A valine in a loop near the C-terminus of the target lay at the centre of the site, where a strand and a helix of a 63-residue minibinder met it. The target was 2-amino-4-hydroxy-6-hydroxymethyldihydropteridine pyrophosphokinase from Cellvibrionales, a folate biosynthesis enzyme, of which the sequence used may represent a single domain. All structures and binding effects below were model predictions, and experiments might show otherwise.

Target sequence: MHINNEEKNHVIISVGSNIDPLPNIKKSQEILSLETTFILAADSIETTPVGYLNQANFFNTAFFVSTNLPYEDFNLSLKTIENTMGRKRGPIKAGPRIIDLDIIIWNEYIITEDYYNFEYVSIPVNQIINDMSLVINRIRKNSK

Starting binder sequence: MEKATFTLNLDGEEITVTATFFKEGKKYKVIAIIVDAENVPTESQKEQIKAAANALKEELDAQ

Predicted starting complex, target first:
């Protein structure tokens, strides 16, 4: 599939897994490649869990895609991928994950404080920003 | 990684730019450019922002 510059929305997605992580990250990429124009994946990094420490280490990456879906519909599609891949919610909210897919940057805006707060987010996202020579707007301090 | 914050005046708007650099050997590489602006910069403004970040990279390389 070639890059389609006519798609309206450019999205950078933070990706994480600590259950069979490299195959599951690859699986999520394959699904997204069917549903979006998939542009780039960052290198995976291995990180220690945040919150609940009695679990395996995470592998984290980021995906850069484009889509014609509005934000709300695209975010729902990511949650659907998580559910289809078997994300189960146990009694521990921060527990092990088959796949996490979170929108970090939407149309050159950072939309979550996670970019600033967590290196497992910013390191892969910065690789994409650099590789694509992007200029990104920050979250405004005085949001309405 | 090293960050530098500077301002530019583009089309009458003062825009704050934070450039993140990584030192690779003796040279710096711009690895992220984050702006604080009311609107997403135009393509022409983005080129001015990138040029300013690259000029700062070149100053760092010359130290």
């Amino acid at each position: 599939m070639h890059i389609n510059n006519e798609e309206k929305n450019h999205v950078i997605i933070s990706v994480g897994s600590n259950i069979d992580p490299l195959p599951n990250i690859k699986k999520s990429q394959e699904i997204l490649s069917l549903e979006t124009t998939f542009i780039l994946a960052a290198d995976s990094i291995e990180t220690t869990p945040v919150g609940y420490l009695n679990q395996a280490n995470f592998f984290n990456t980021a995906f850069f895609v484009s889509t014609n879906l509005p934000y709300e519909d695209f975010n729902l599609s990511l949650k659907t991928i998580e559910n289809t891949m078997g994300r189960k919610r146990g009694p521990i909210k921060a527990g092990p994950r088959i796949i996490d897919l979170d929108i970090i940057i939407w149309n050159e805006y950072i939309i979550t404080e996670d970019y600033y707060n967590f290196e497992y987010v910013s390191i892969p996202v910065n690789q994409i920003i650099n590789d694509m020579s992007l200029v990104i707007n920050r979250i405004r301090k005085n949001s309405k | 990684m090293e960050k530098a914050t500077f301002t530019l005046n583009l089309d009458g708007e003062e825009i704050t730019v934070t450039a993140t650099f990584f030192k690779e050997g003796k040279k710096y590489k711009v690895i992220a450019i984050i702006v604080d602006a009311e609107n997403v910069p135009t393509e022409s403004q983005k080129e001015q922002i990138k040029a300013a970040a690259n000029a700062l990279k070149e100053e760092l390389d010359a130290q």

The binder's third strand paired with the target's backbone, with Ile33 and Val35 hydrogen bonding to target Ile136, and Val35 also to Arg138. Binder residues Ile33, Val35, Lys46, Ile49 and Lys50 surrounded the central valine, Val135. Salt bridges joined binder Asp36 to target Arg140 and binder Lys46 to target Glu108. Each design carried one swap and was compared with the parent, meaning the best binder up to that point. Throughout, residues numbered above 100 belong to the target and the rest to the binder.

The first design carried K50M. Lys50, in the binder's helix, had hydrogen bonded to the backbone of target Ser133 and rested against Ser133 and Val135. The variant was predicted to bind less avidly than the parent, and it could not be placed reliably on the target. Methionine has similar reach but no amino group, so the loss of the hydrogen bond was a plausible cause.

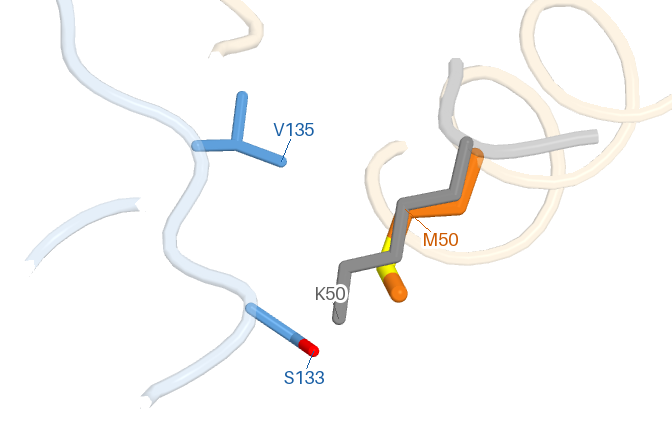
K50M beside target Ser133 and Val135, with the old side chain in gray, the new one in orange and target residues in blue. In every panel, a dashed line is a polar contact in that particular model; the text counts only contacts that most of the models share.

N54K changed a position further along the helix, where Asn54 had made no lasting contact with the target. Predicted binding improved after this swap. Lys54 also stayed clear of the target, so the contacts did not explain the gain, although lysine generally suits a helix better than asparagine does. This design became the parent.

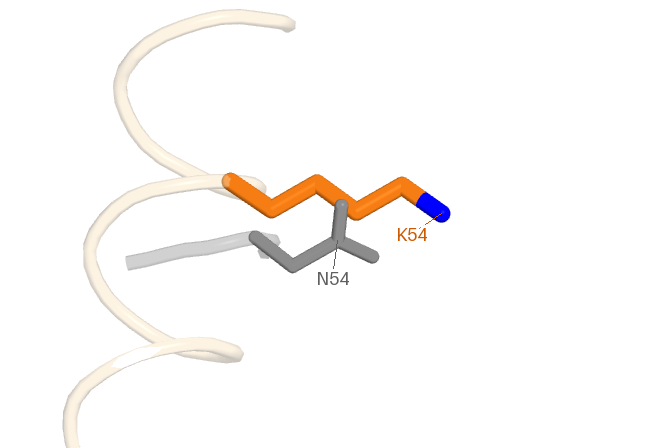
N54K, with no target residue near enough to be drawn.

I34V shortened a side chain on the third strand that had lain against target Ile110, Tyr115, Ile136 and Arg138. The prediction placed this design below the parent. Val34 kept the other contacts but no longer reached Ile136, suggesting that isoleucine's extra carbon helped to fill this largely hydrophobic patch.

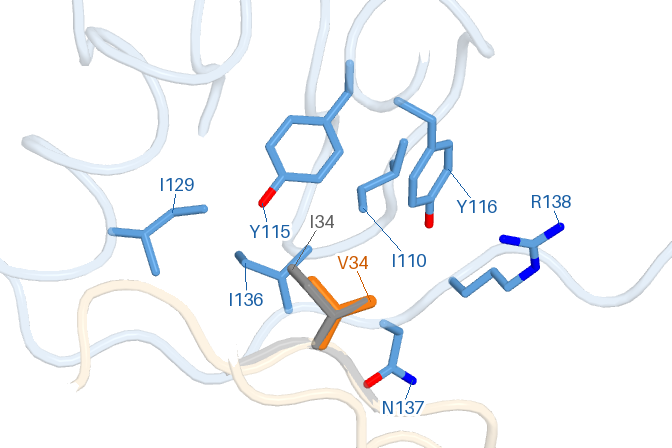
I34V among target Ile110, Tyr115, Ile136 and Arg138 and their neighbours.

D36L replaced the strand aspartate that had leaned on target Arg138 and formed a salt bridge with Arg140. The resulting binder was expected to bind far less avidly than the parent, and its position on the target was uncertain. Leucine is similar in size but uncharged, and it probably left this arginine-rich stretch without a needed partner.

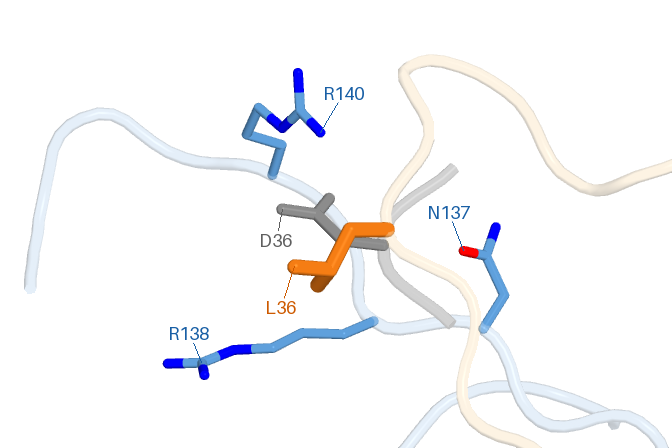
D36L near target Asn137, Arg138 and Arg140.

I33V trimmed a strand residue that had covered target Val135 and shared a backbone hydrogen bond with Ile136. Modelled binding deteriorated. Val33 preserved the strand pairing but lost touch with Val135, and binder Lys50 no longer rested on Ser133. The backbone bond apparently needed the support of a side chain long enough to reach the valine.

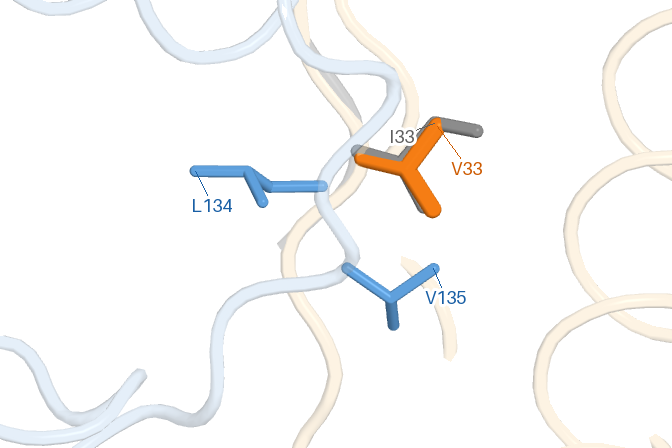
I33V beside target Leu134 and Val135.

A37W put a large aromatic ring in the loop after the strand, where the backbone of Ala37 had hydrogen bonded to target Arg140. This design ranked below the parent in predicted binding, with no dependable arrangement of the complex. A backbone bond needs no large side chain, and the indole may have crowded the loop or shifted it away from the arginine.

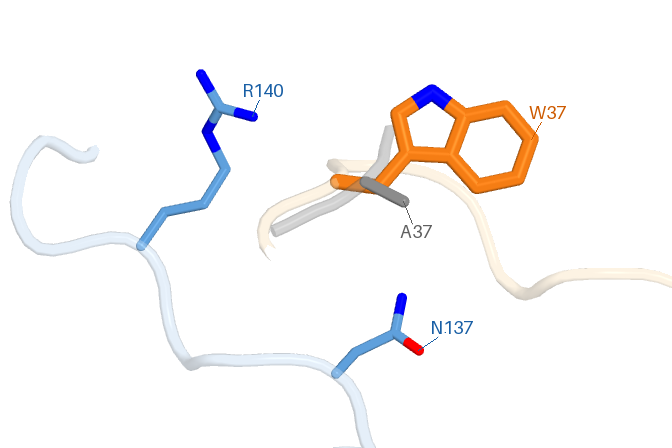
A37W near target Asn137 and Arg140.

I33T returned to Ile33, with its side chain on target Val135 and its backbone bonded to Ile136. The threonine variant was predicted to bind far less avidly than the parent, and no trustworthy pose emerged. Threonine is shaped like valine but has a hydroxyl in place of a methyl group. The order of isoleucine, then valine, then threonine suggested that both length and hydrophobicity mattered next to Val135.

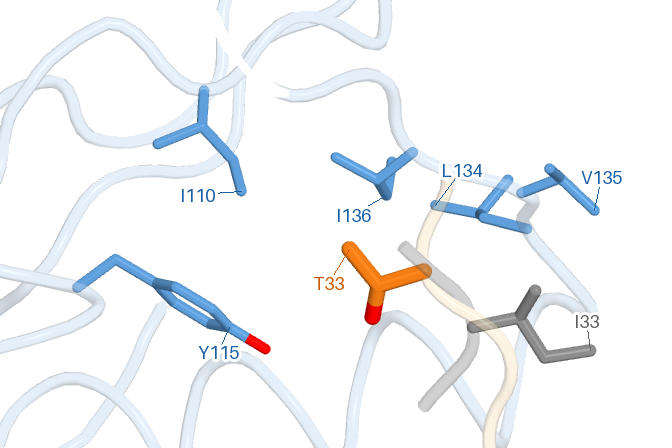
I33T, with the variant laid onto the earlier design's pose, near target Ile110, Tyr115, Leu134, Val135 and Ile136.

V30H altered an earlier position on the same strand, where Val30 had only grazed target Asn130. Computed binding remained comparable. His30 settled against Asn130 and binder Ala32 gained contact with Ile129, while binder Ile49 came away from Val135. These gains and losses may have cancelled, and the parent was retained.

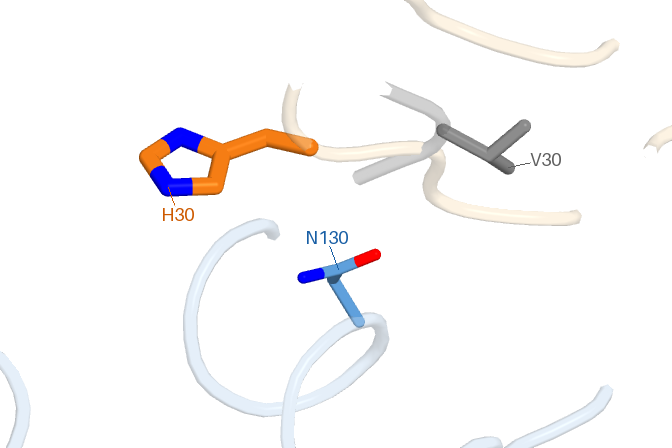
V30H beside target Asn130, with the old binder laid onto the new pose.

P41A removed a proline from the loop leading into the helix, which had brushed target Asn137. The model placed the variant below the parent for binding. Ala41 made no persistent contact with the target. So marginal a contact seemed unlikely to account for the result alone, and the proline may also have served to stiffen the loop.

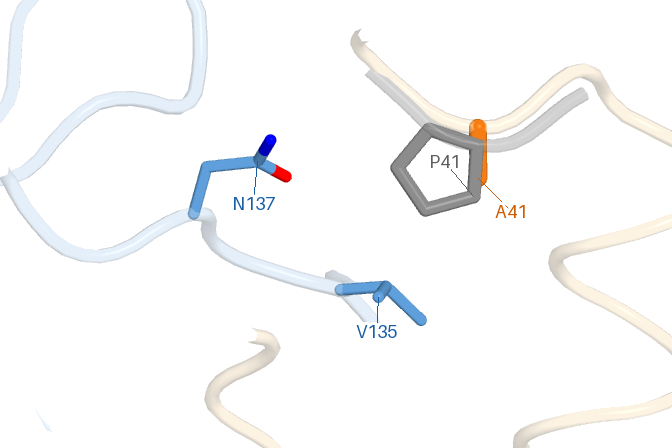
P41A near target Val135 and Asn137.

K46F exchanged the helix lysine that had formed a salt bridge with target Glu108 while lying against Val135. This binder was expected to bind far less avidly than the parent and could not be positioned with confidence. Lysine offers a hydrocarbon stem to the valine and a charged tip to the glutamate. Phenylalanine could supply only nonpolar surface, in a bulkier and more rigid form, which probably explained the decline.

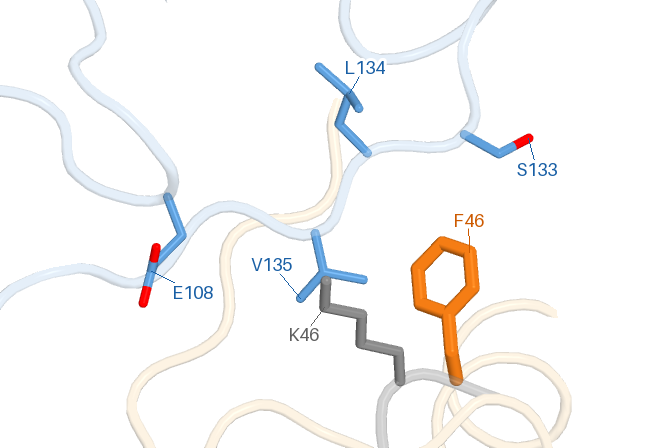
K46F near target Glu108, Ser133, Leu134 and Val135.

K50M was then tested on the parent containing Lys54, again replacing the lysine that had bonded to the backbone of target Ser133 and touched Ser133 and Val135. Predicted binding deteriorated, and the pose was once more unresolved. The same result in both backgrounds supported a role for the lysine's polar tip.

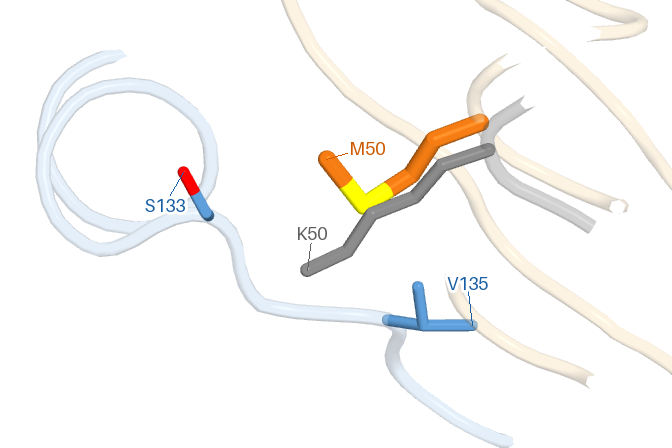
K50M in the Lys54 background, beside target Ser133 and Val135.

M1L changed the binder's N-terminal residue, which had made only glancing contact with target Ile123. The prediction ranked this design below the parent. Leu1 had no consistent contact with the target, but so small a change at the periphery offered little explanation for the drop.

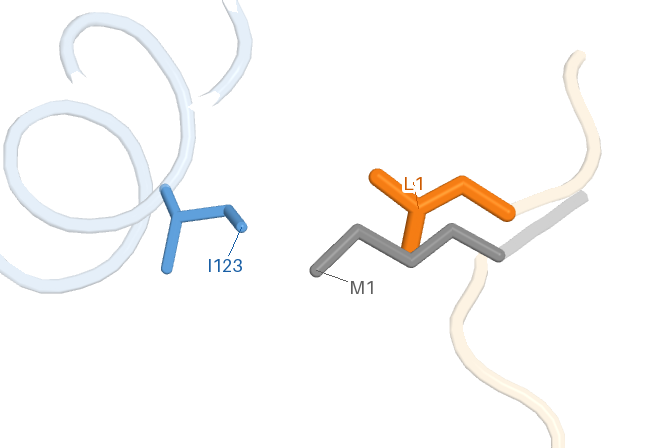
M1L near target Ile123.

V40K introduced a long, positively charged side chain into the loop between strand and helix, where Val40 had rested on target Tyr109. The variant was predicted to bind more avidly than the parent. Lys40 kept the Tyr109 contact, lay along Glu108 and formed a salt bridge with it, and hydrogen bonded to the backbone of Asn107. Its stem thus appeared to take over the valine's job while its amino group reached polar partners that valine could not use. The swap was carried forward alongside N54K.

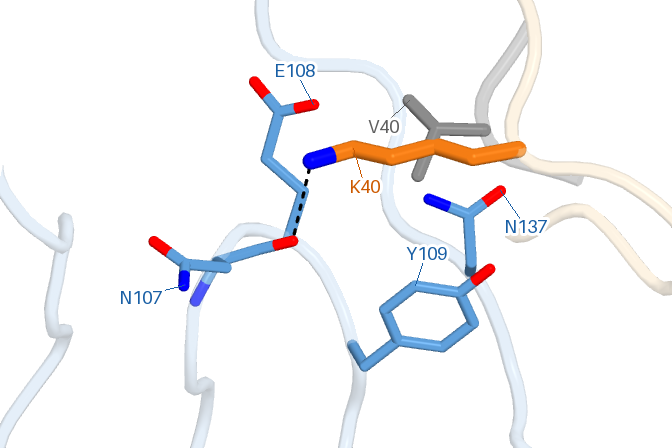
V40K beside target Asn107, Glu108, Tyr109 and Asn137.

A32N added an amide to the third strand, where Ala32 had scarcely reached target Tyr115, Asn126 and Ile129. Modelled binding improved. Asn32 hydrogen bonded to Tyr115 and Asn126 and sat against Ile129. Binder Ile31 also gained contact with Asn126, although Ile34 lost its contact with Ile136. The small amide probably suited a spot lined by polar groups that alanine had left unpartnered. This design, now bearing A32N/V40K/N54K, became the parent.

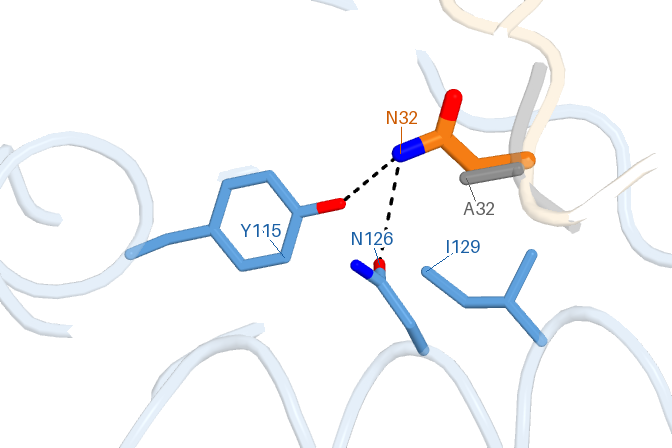
A32N among target Tyr115, Asn126 and Ile129.

K40V restored the original valine in this new background, removing the lysine that had engaged target Asn107, Glu108 and Tyr109. Predicted binding placed the reverted design far below the parent. Val40 touched only Tyr109, and the backbone bond from binder Ala37 to Arg140 disappeared as well. Lys40 therefore seemed to remain important with Asn32 present, perhaps partly by holding the loop in place.

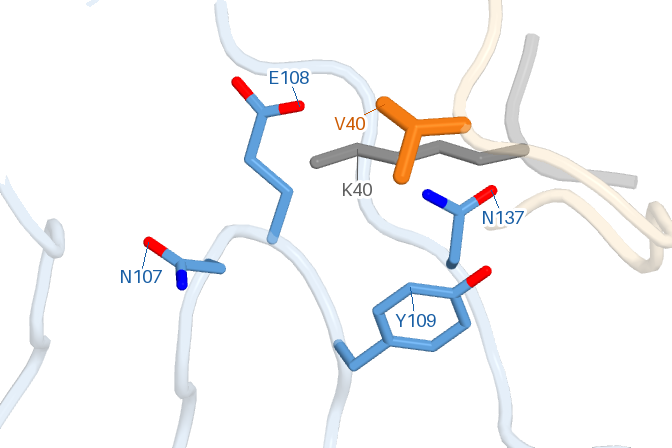
K40V beside target Asn107, Glu108, Tyr109 and Asn137.

F22K replaced an aromatic residue on the binder's second strand that had had no regular contact with the target. This binder was expected to bind about as avidly as the parent. Lys22 likewise stayed out of the interface, consistent with the indifference to so large a chemical change. The swap was not kept.

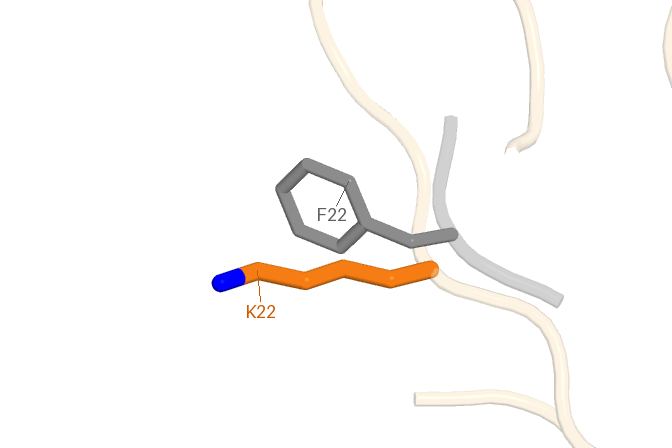
F22K, with no target residue within drawing range.

E38G removed the side chain of a loop glutamate that had only skimmed target Arg140. Computed binding remained comparable. Gly38 still lay at the fringe of Arg140, while the neighbouring Ala37 lost its backbone bond to that residue. Unlike Asp36, Glu38 had formed no salt bridge, which may be why it was dispensable. The parent stayed unchanged.

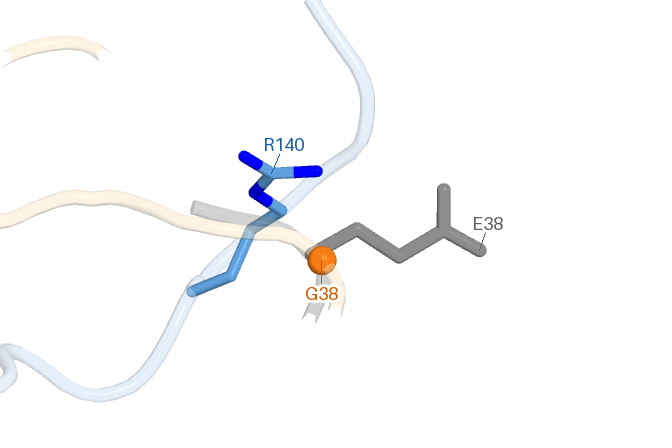
E38G near target Arg140.

K40Y substituted an aromatic ring for the lysine that had bonded to the backbone of target Asn107, paired with Glu108 and rested on Tyr109. The model ranked its binding far below that of the parent. Tyr40 still lay against Glu108 and Tyr109, and it made hydrogen bonds to Tyr109, through its own backbone, and to the backbone of Val135. The salt bridge and the Asn107 bond were gone, however. Together with the valine results, this suggested that the position needed lysine's charged tip, for which other contacts did not compensate.

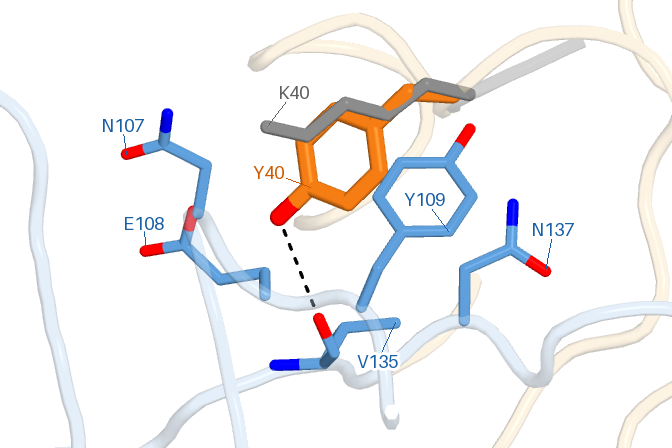
K40Y among target Asn107, Glu108, Tyr109, Val135 and Asn137.

N32I placed a branched hydrophobic side chain where Asn32 had hydrogen bonded to target Tyr115 and Asn126 and touched Ile129. The variant was predicted to bind far less avidly than the parent, and no reliable complex was obtained. Isoleucine could make neither side-chain hydrogen bond and may have crowded the polar groups. The earlier gain over alanine was thus more likely due to the amide than to added bulk.

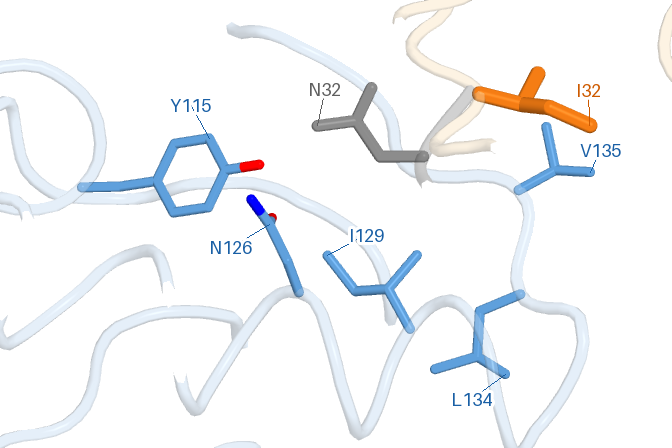
N32I near target Tyr115, Asn126, Ile129, Leu134 and Val135.

The best design overall carried A32N/V40K/N54K. Its predicted binding was far better than that of the starting binder, and its interface was modelled with confidence.

Final binder sequence: MEKATFTLNLDGEEITVTATFFKEGKKYKVINIIVDAENKPTESQKEQIKAAAKALKEELDAQ

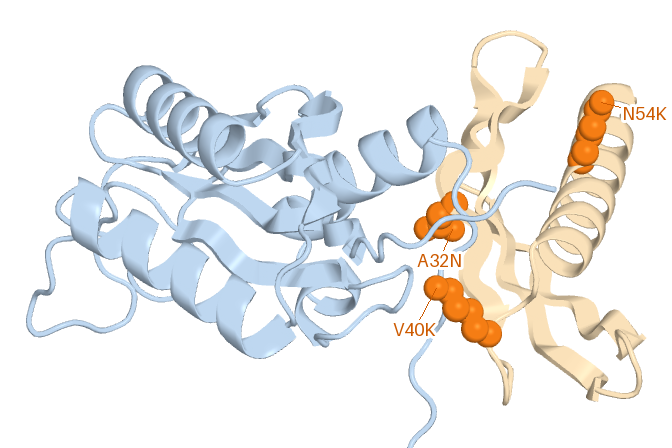
The whole final complex, with the target in pale blue, the binder in pale orange and the side chains that differ from the start as orange spheres.

Taken together, the predictions favored a binder strand paired with the backbone of target Ile136 and Arg138, flanked by well-fitted hydrophobic side chains. Isoleucine was preferred at position 33, covering Val135 along with Val35 and Ile49, and at position 34, facing Ile110 and Tyr115. Around this core they favored specific polar partners: asparagine at 32 for Tyr115 and Asn126, aspartate at 36 for Arg140, lysines at 40 and 46 for Glu108, and lysine at 50 for the Ser133 backbone. Alanine at 37 and proline at 41 were better left in the loop, and Lys54 and Met1 were preferred for reasons the contacts did not reveal. Positions 22, 30 and 38 tolerated the swaps tried. The changes to avoid, according to the predictions, were shortening the strand isoleucines, making position 33 polar, adding bulk at 37, and replacing the charged or hydrogen-bonding side chains at 32, 36, 40, 46 and 50 with hydrophobic or aromatic ones.